# A nanobody against the Tupanvirus ASCH domain-containing protein

The target is the ASCH domain-containing protein from Tupanvirus: MKIWEKSIQNPSETPWADWIICGKKIWEGRLYRDDWTNVRVGDIIIFKYDNNNKNFKVVVTDLKYFIDFGEAFNTLGMGLVPVEGISVEDVVTFYKKYYSEADTIKYGVVAVGVKLL

The starting nanobody, numbered sequentially rather than by an antibody scheme, is: QVQLVESGGGLVQAGGSLRLSCAASRSVSGILLMGWYRQAPGKQRELVADIITEEYTDYADSVKGRFTIARDNAKNTAYLQMNSLKPEDTAVYYCNAFLLTRSLEQLWGQGTQVTVSS

This is the structural model for those sequences.
Amino acid sequence: MKIWEKSIQNPSETPWADWIICGKKIWEGRLYRDDWTNVRVGDIIIFKYDNNNKNFKVVVTDLKYFIDFGEAFNTLGMGLVPVEGISVEDVVTFYKKYYSEADTIKYGVVAVGVKLL
Amino acid sequence: QVQLVESGGGLVQAGGSLRLSCAASRSVSGILLMGWYRQAPGKQRELVADIITEEYTDYADSVKGRFTIARDNAKNTAYLQMNSLKPEDTAVYYCNAFLLTRSLEQLWGQGTQVTVSS
């Protein structure tokens, strides 16, 4: 078991942290690079947000790999982005705010299954 | 089946101290997180403290600086040292643990009463 400390965003239109905390979001999507290549099922992630003033803990329950966030959303649906009726194109646009298309092609995506501790 | 067993509760005067213990009923591996919740009459159950390792502890704001959580992995036991007790600390204290076996299991103790008299 390893313990990871990671940042997560919580903007009002896409409150990624709040969605995990309330249980609507069960998959966290990241580029498959850096520390994310070493995360394993059973590890704990401490997510920090709101300029590190808030945090929560999850256990990693599963790992799934995709070529991009469009494929990830087509497979995982609202468990990844819990917005009723959202298009895959809008989902890809949300992730472009954080990750370039070039990096996404280079690294691919890991969807990290999470359960709140 | 694994059960959590709390001990160390009781009646204490304000300003006093108590130490709660929570032990697994048998030896287990894979305890990820242990902690304490409390519930006073008419109130919601609230987190008091939890611990993954000595480097990763959390406390409710109301108990910071007064309570200390510790864990003995060899004994599968968590300890809550409660100092400078106040009447508002009066509650039933519940031990909690998360076990990773083939699935994540959340375990609760039956609770121990802590009563702080003025």

All structures and binding outcomes here are computed predictions, untested by experiment.

## The CDR3 and CDR2 loops

As a result of p.Ser103Val, predicted affinity increases, and this variant becomes the running best. Neither serine nor valine at this CDR3 position touches the target consistently, and binder Tyr56 loses its hydrogen bond to target Glu5, so the contacts do not explain the gain.

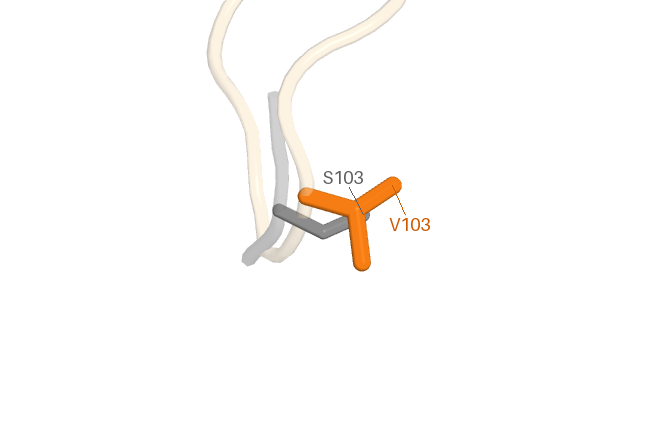
Close-up of p.Ser103Val, with the old side chain gray and the new one orange; target residues, blue elsewhere, are too distant to appear. Only one of the repeated predictions is pictured each time, with dashes for its possible hydrogen bonds; only those that persist from model to model count as bonds in the text.

With p.Asp50Tyr + p.Tyr56Arg, predicted affinity falls sharply. In the running best's CDR2, Asp50 forms a salt bridge with target Lys57, while Tyr56 lies against target Ile3, Glu5 and Ile46. The variant cannot be placed reliably on the target. Removing an acid and adding a base near a lysine is plausibly unfavorable, though either mutation could be responsible.

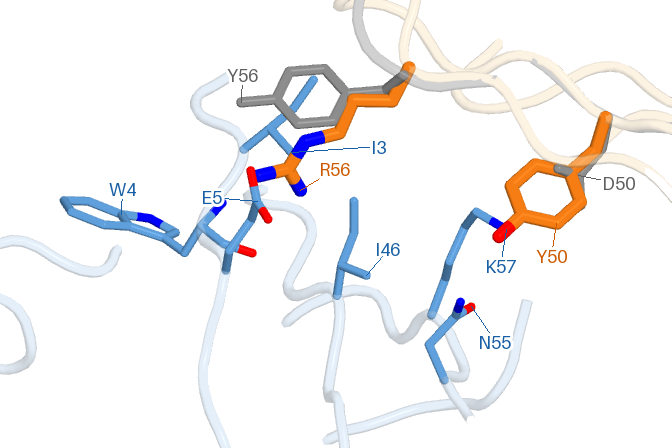
The p.Asp50Tyr + p.Tyr56Arg variant overlaid on the earlier pose, near target Ile3, Glu5, Ile46 and Lys57.

For p.Tyr56Ile + p.Leu104Gln, binding is expected to decrease greatly relative to the running best. Binder Leu104, in CDR3, normally rests against target Val59, Lys115 and Leu117. The variant makes that side chain polar and removes the ring at binder position 56, and no dependable binding orientation emerges.

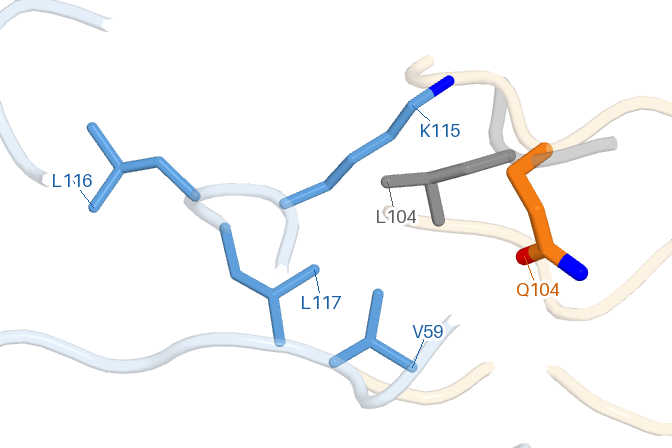
The p.Leu104Gln mutation overlaid on the earlier pose, beside target Val59, Lys115 and Leu117.

## The Leu117 patch and the Lys57 salt bridges

As a result of p.Leu33Phe + p.Phe98Leu, modelled affinity drops steeply. Binder Leu33 in CDR1 and Phe98 in CDR3 both contact Leu117, the last residue of the target chain, and swapping them leaves the docking uncertain. Since the pair keeps the same composition, the placement of each shape probably matters beyond hydrophobicity alone.

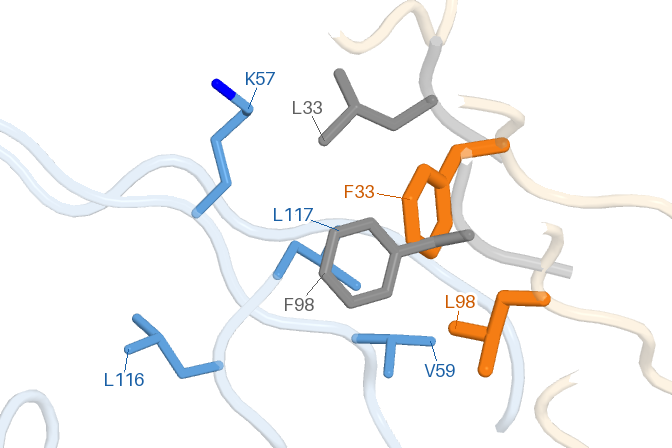
The p.Leu33Phe + p.Phe98Leu pair with target Lys57, Val59 and Leu117.

When the binder is modified by p.Leu32Ile + p.Asp50Glu, its predicted affinity holds steady. In CDR1, Leu32 touches target Val59, whereas isoleucine also reaches target Met1, Ile44 and Leu117. Binder Glu50 preserves the salt bridge to target Lys57 despite its longer side chain. Broader contact brings no clear net benefit, and the pair is not carried forward.

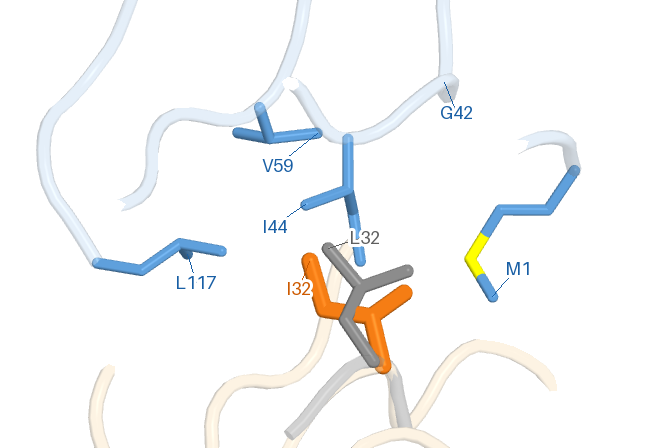
The p.Leu32Ile mutation among target Met1, Ile44, Val59 and Leu117.

Once p.Asp50Pro + p.Leu104Ile is introduced, binding is expected to weaken greatly, and the model finds no trustworthy arrangement of the complex. Proline cannot form the salt bridge to target Lys57 and may distort the backbone, while isoleucine moves the branch point of the side chain facing target Val59. The two effects cannot be separated.

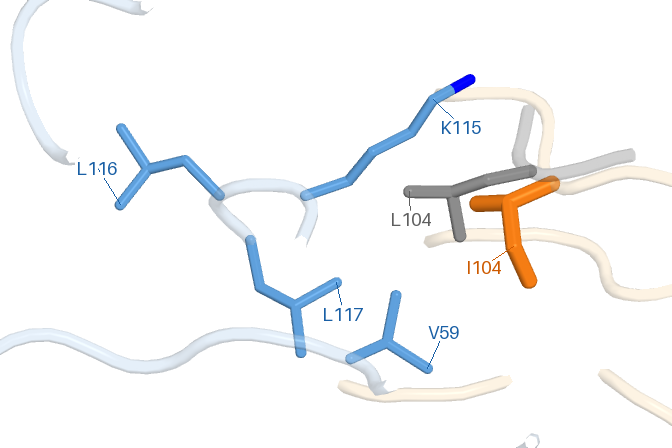
The p.Leu104Ile mutation overlaid on the earlier pose, with target Val59, Lys115 and Leu117.

As a result of p.Asp58Asn + p.Leu104Val, predicted affinity decreases. Asp58 in CDR2 makes another salt bridge to target Lys57, which neutral asparagine only grazes. The shorter binder Val104 still meets target Val59 and Lys115 but misses Leu117. Both losses may contribute, and the return of the hydrogen bond from binder Tyr56 to target Glu5 does not offset them.

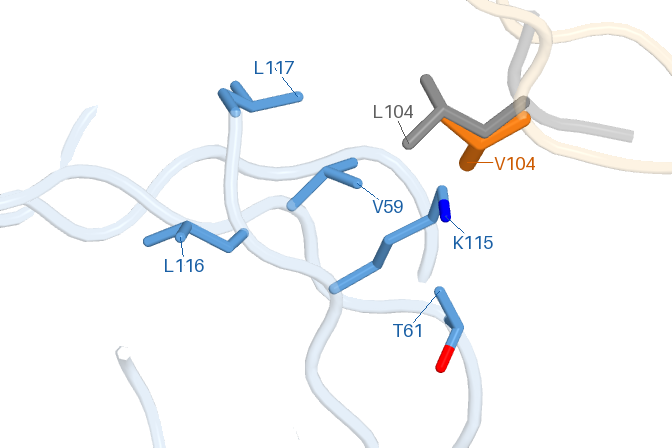
The p.Leu104Val mutation near target Val59, Lys115 and Leu117.

With p.Phe98Gly alone, computed affinity falls a long way. Glycine has no side chain, so this position's contact with target Leu117 nearly vanishes. Binder Leu32, Leu33 and Ile52 pick up contacts with target Ile44, Lys57 and Ile46, respectively, but these apparently cannot replace the ring.

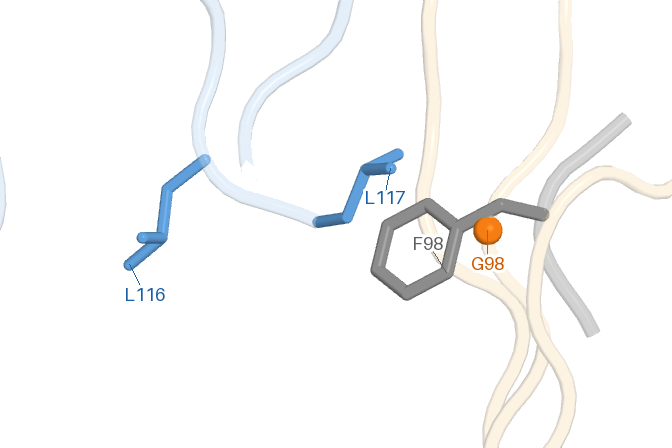
The p.Phe98Gly mutation beside target Leu116 and Leu117.

For p.Glu55Asp, binding is expected to stay level with the running best. Neither acid at this CDR2 position makes lasting contact with the target, and the charge is unchanged, which probably explains the indifference. The running best keeps Glu55.

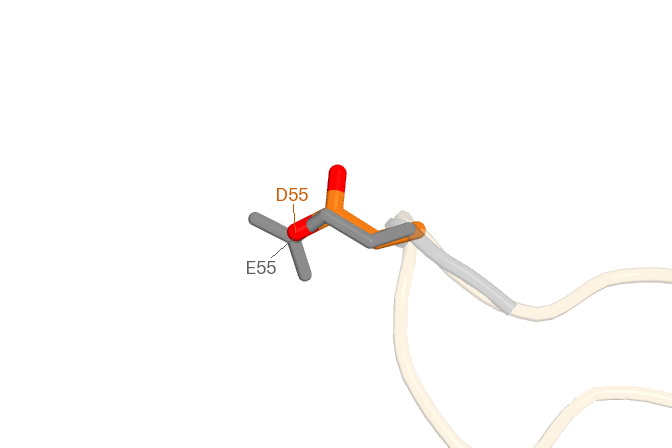
The p.Glu55Asp mutation, with no target residue near enough to draw.

As a result of p.Phe98Glu, predicted affinity decreases sharply. Glutamate still lies against target Leu117, and binder Tyr56 regains its hydrogen bond to target Glu5. A contact can persist without being favorable, however: a carboxylate beside leucine likely gives up water without finding a polar partner.

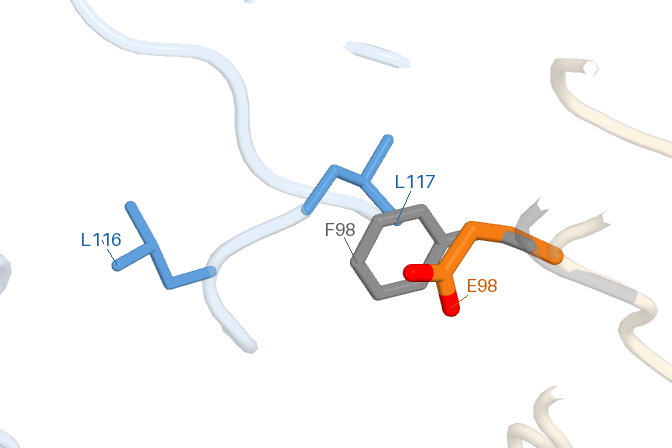
The p.Phe98Glu mutation beside target Leu116 and Leu117.

When p.Leu104Gln is made by itself, modelled affinity falls steeply. Glutamine keeps none of leucine's steady contacts with target Val59, Lys115 and Leu117, and binder Leu33 also parts from target Leu117. The polar amide seems poorly suited to this largely nonpolar patch. The hydrogen bond from binder Tyr56 to target Glu5 reappears, again without rescuing the variant.

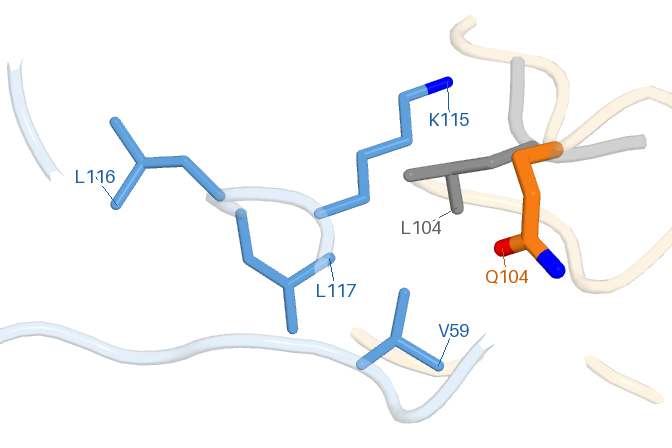
The p.Leu104Gln mutation with target Val59, Lys115 and Leu117.

## Across the target's strands

Once p.Tyr56Phe + p.Leu100Tyr is introduced, binding is expected to increase, and both mutations join Val103 in the running best. Binder Phe56 covers target Ile3, Glu5 and Ile46 as tyrosine did, suggesting that the hydroxyl is dispensable. In CDR3, Leu100 only brushes target Gly42 and Val59, whereas Tyr100 settles against both and reaches target Thr61. A flat ring may suit the space over a glycine. Binder Leu32 also gains target Ile44 and Leu117, but neither mutation can be credited alone.

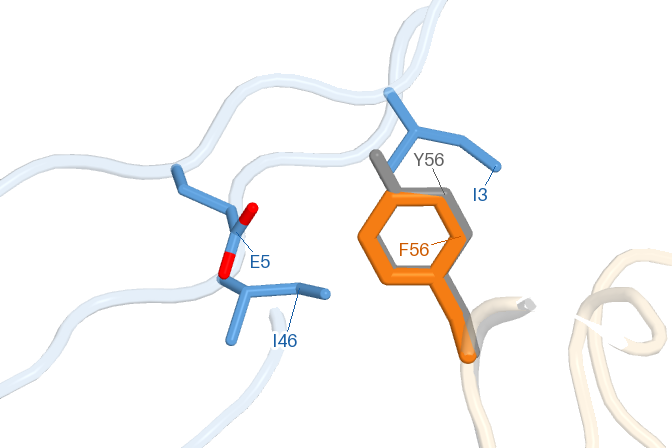
The p.Tyr56Phe mutation against target Ile3, Glu5 and Ile46.

As a result of p.Leu32Ile + p.Tyr100Gly, predicted affinity drops far below the new running best. Binder Ile32 trades target Ile44 for Met1 while keeping Val59 and Leu117. Binder Gly100 loses its hold on target Gly42, Val59 and Thr61. The missing ring is the likelier cause, since Ile32 appeared earlier in a pair with no net cost.

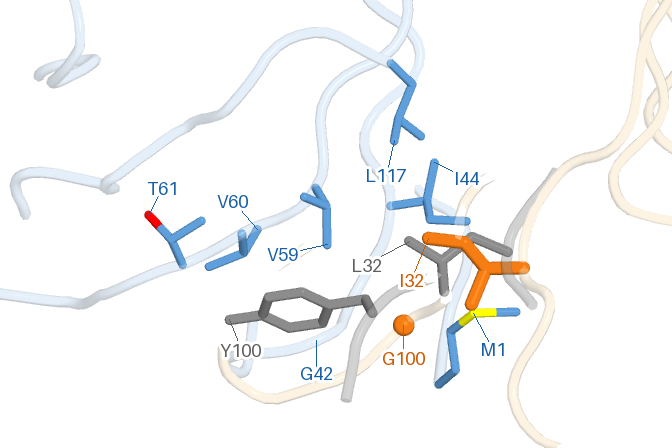
The p.Leu32Ile + p.Tyr100Gly pair with target Met1, Gly42, Ile44, Val59 and Thr61.

With p.Phe98Met + p.Leu104Pro, computed affinity falls heavily. Binder Met98 still meets target Leu117, but is more flexible than a ring. Binder Pro104 touches target Val59, Thr61 and Lys115, and both it and binder Leu32 lose target Leu117. Looser packing around that target leucine may explain the result.

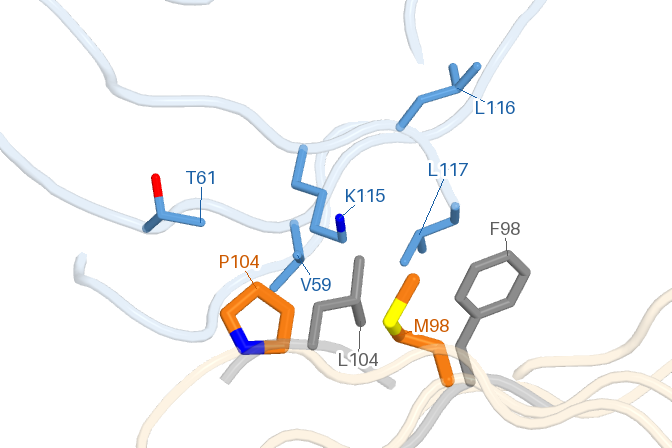
The p.Phe98Met + p.Leu104Pro pair with target Val59, Thr61, Lys115 and Leu117.

For p.Phe56Tyr + p.Leu104Ala, binding is expected to be much weaker than in the running best. The binder shifts on the target, and its restored Tyr56 touches target Ile3 and Ile46 but not Glu5. Binder Ala104 retains only target Lys115. Because earlier running bests accommodate tyrosine, trimming the leucine is the stronger suspect.

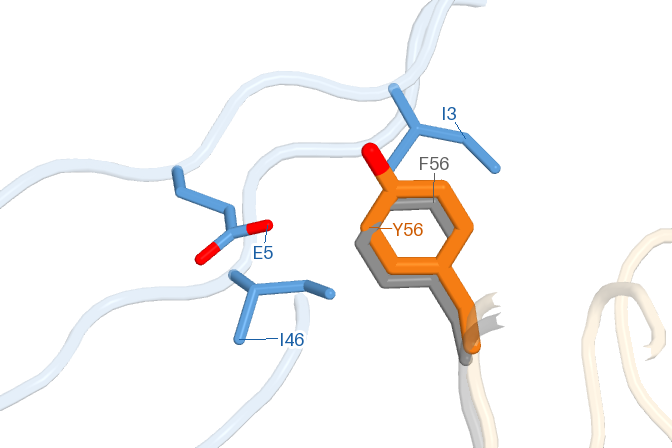
The p.Phe56Tyr mutation near target Ile3, Glu5 and Ile46.

As a result of p.Phe98Leu + p.Leu104Asp, predicted affinity decreases greatly, and no reliable complex is modelled. Both original side chains lean on target Leu117. Shrinking one and charging the other probably disrupts that hydrophobic cluster.

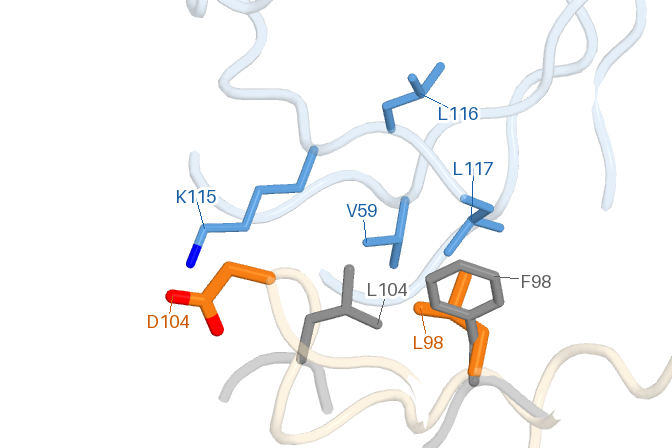
The p.Phe98Leu + p.Leu104Asp variant overlaid on the earlier pose, with target Val59, Lys115 and Leu117.

When the binder is modified by p.Leu32Ile + p.Gln106Glu, its predicted affinity rises, and both mutations are kept. Binder Ile32 retains target Ile44, Val59 and Leu117 and adds Met1. Position 106 in CDR3 has no persistent target contact with either residue. Wider packing could help, as could the added negative charge at a distance, but neither mutation is tested alone.

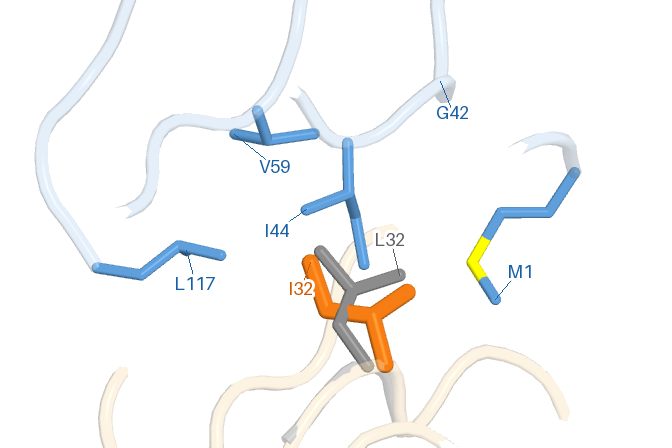
The p.Leu32Ile mutation with target Met1, Ile44, Val59 and Leu117.

## The whole interface

The best design carries p.Leu32Ile + p.Tyr56Phe + p.Leu100Tyr + p.Ser103Val + p.Gln106Glu. It has a confidently modelled interface and is predicted to bind far better than the starting nanobody.

Its sequence is: QVQLVESGGGLVQAGGSLRLSCAASRSVSGIILMGWYRQAPGKQRELVADIITEEFTDYADSVKGRFTIARDNAKNTAYLQMNSLKPEDTAVYYCNAFLYTRVLEELWGQGTQVTVSS

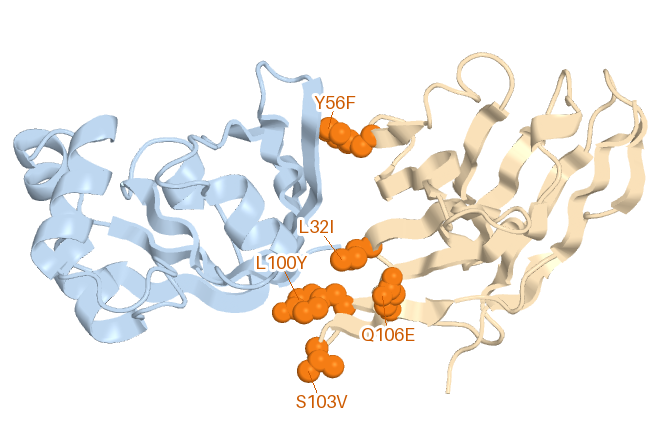
The final complex, with the target pale blue, the binder pale orange and the side chains that differ from the start as orange spheres.

The predictions favor a mostly hydrophobic binder surface that covers the target's strands and gathers around its Leu117. The firmest evidence is for an aromatic Phe98 and a full-length aliphatic Leu104 in the binder: every variant altering either fares worse, including single mutations. Binder Ile32 and Leu33 complete that cluster.

Along the strands, the predictions favor binder rings at position 56, over target Ile3 and Ile46, and position 100, over target Gly42, Val59 and Thr61. They also favor acids at binder positions 50 and 58 to pair with target Lys57. These preferences rest on paired mutations and are less certain. Binder Ile52 supplies further nonpolar contact but is never varied, while Val103 and Glu106 are retained without an explanation from contacts.

The models argue against removing either salt bridge, stripping away the rings, or putting small, polar or charged side chains at binder positions 98 and 104. An extra hydrogen bond to target Glu5 is not predicted to make up for such losses.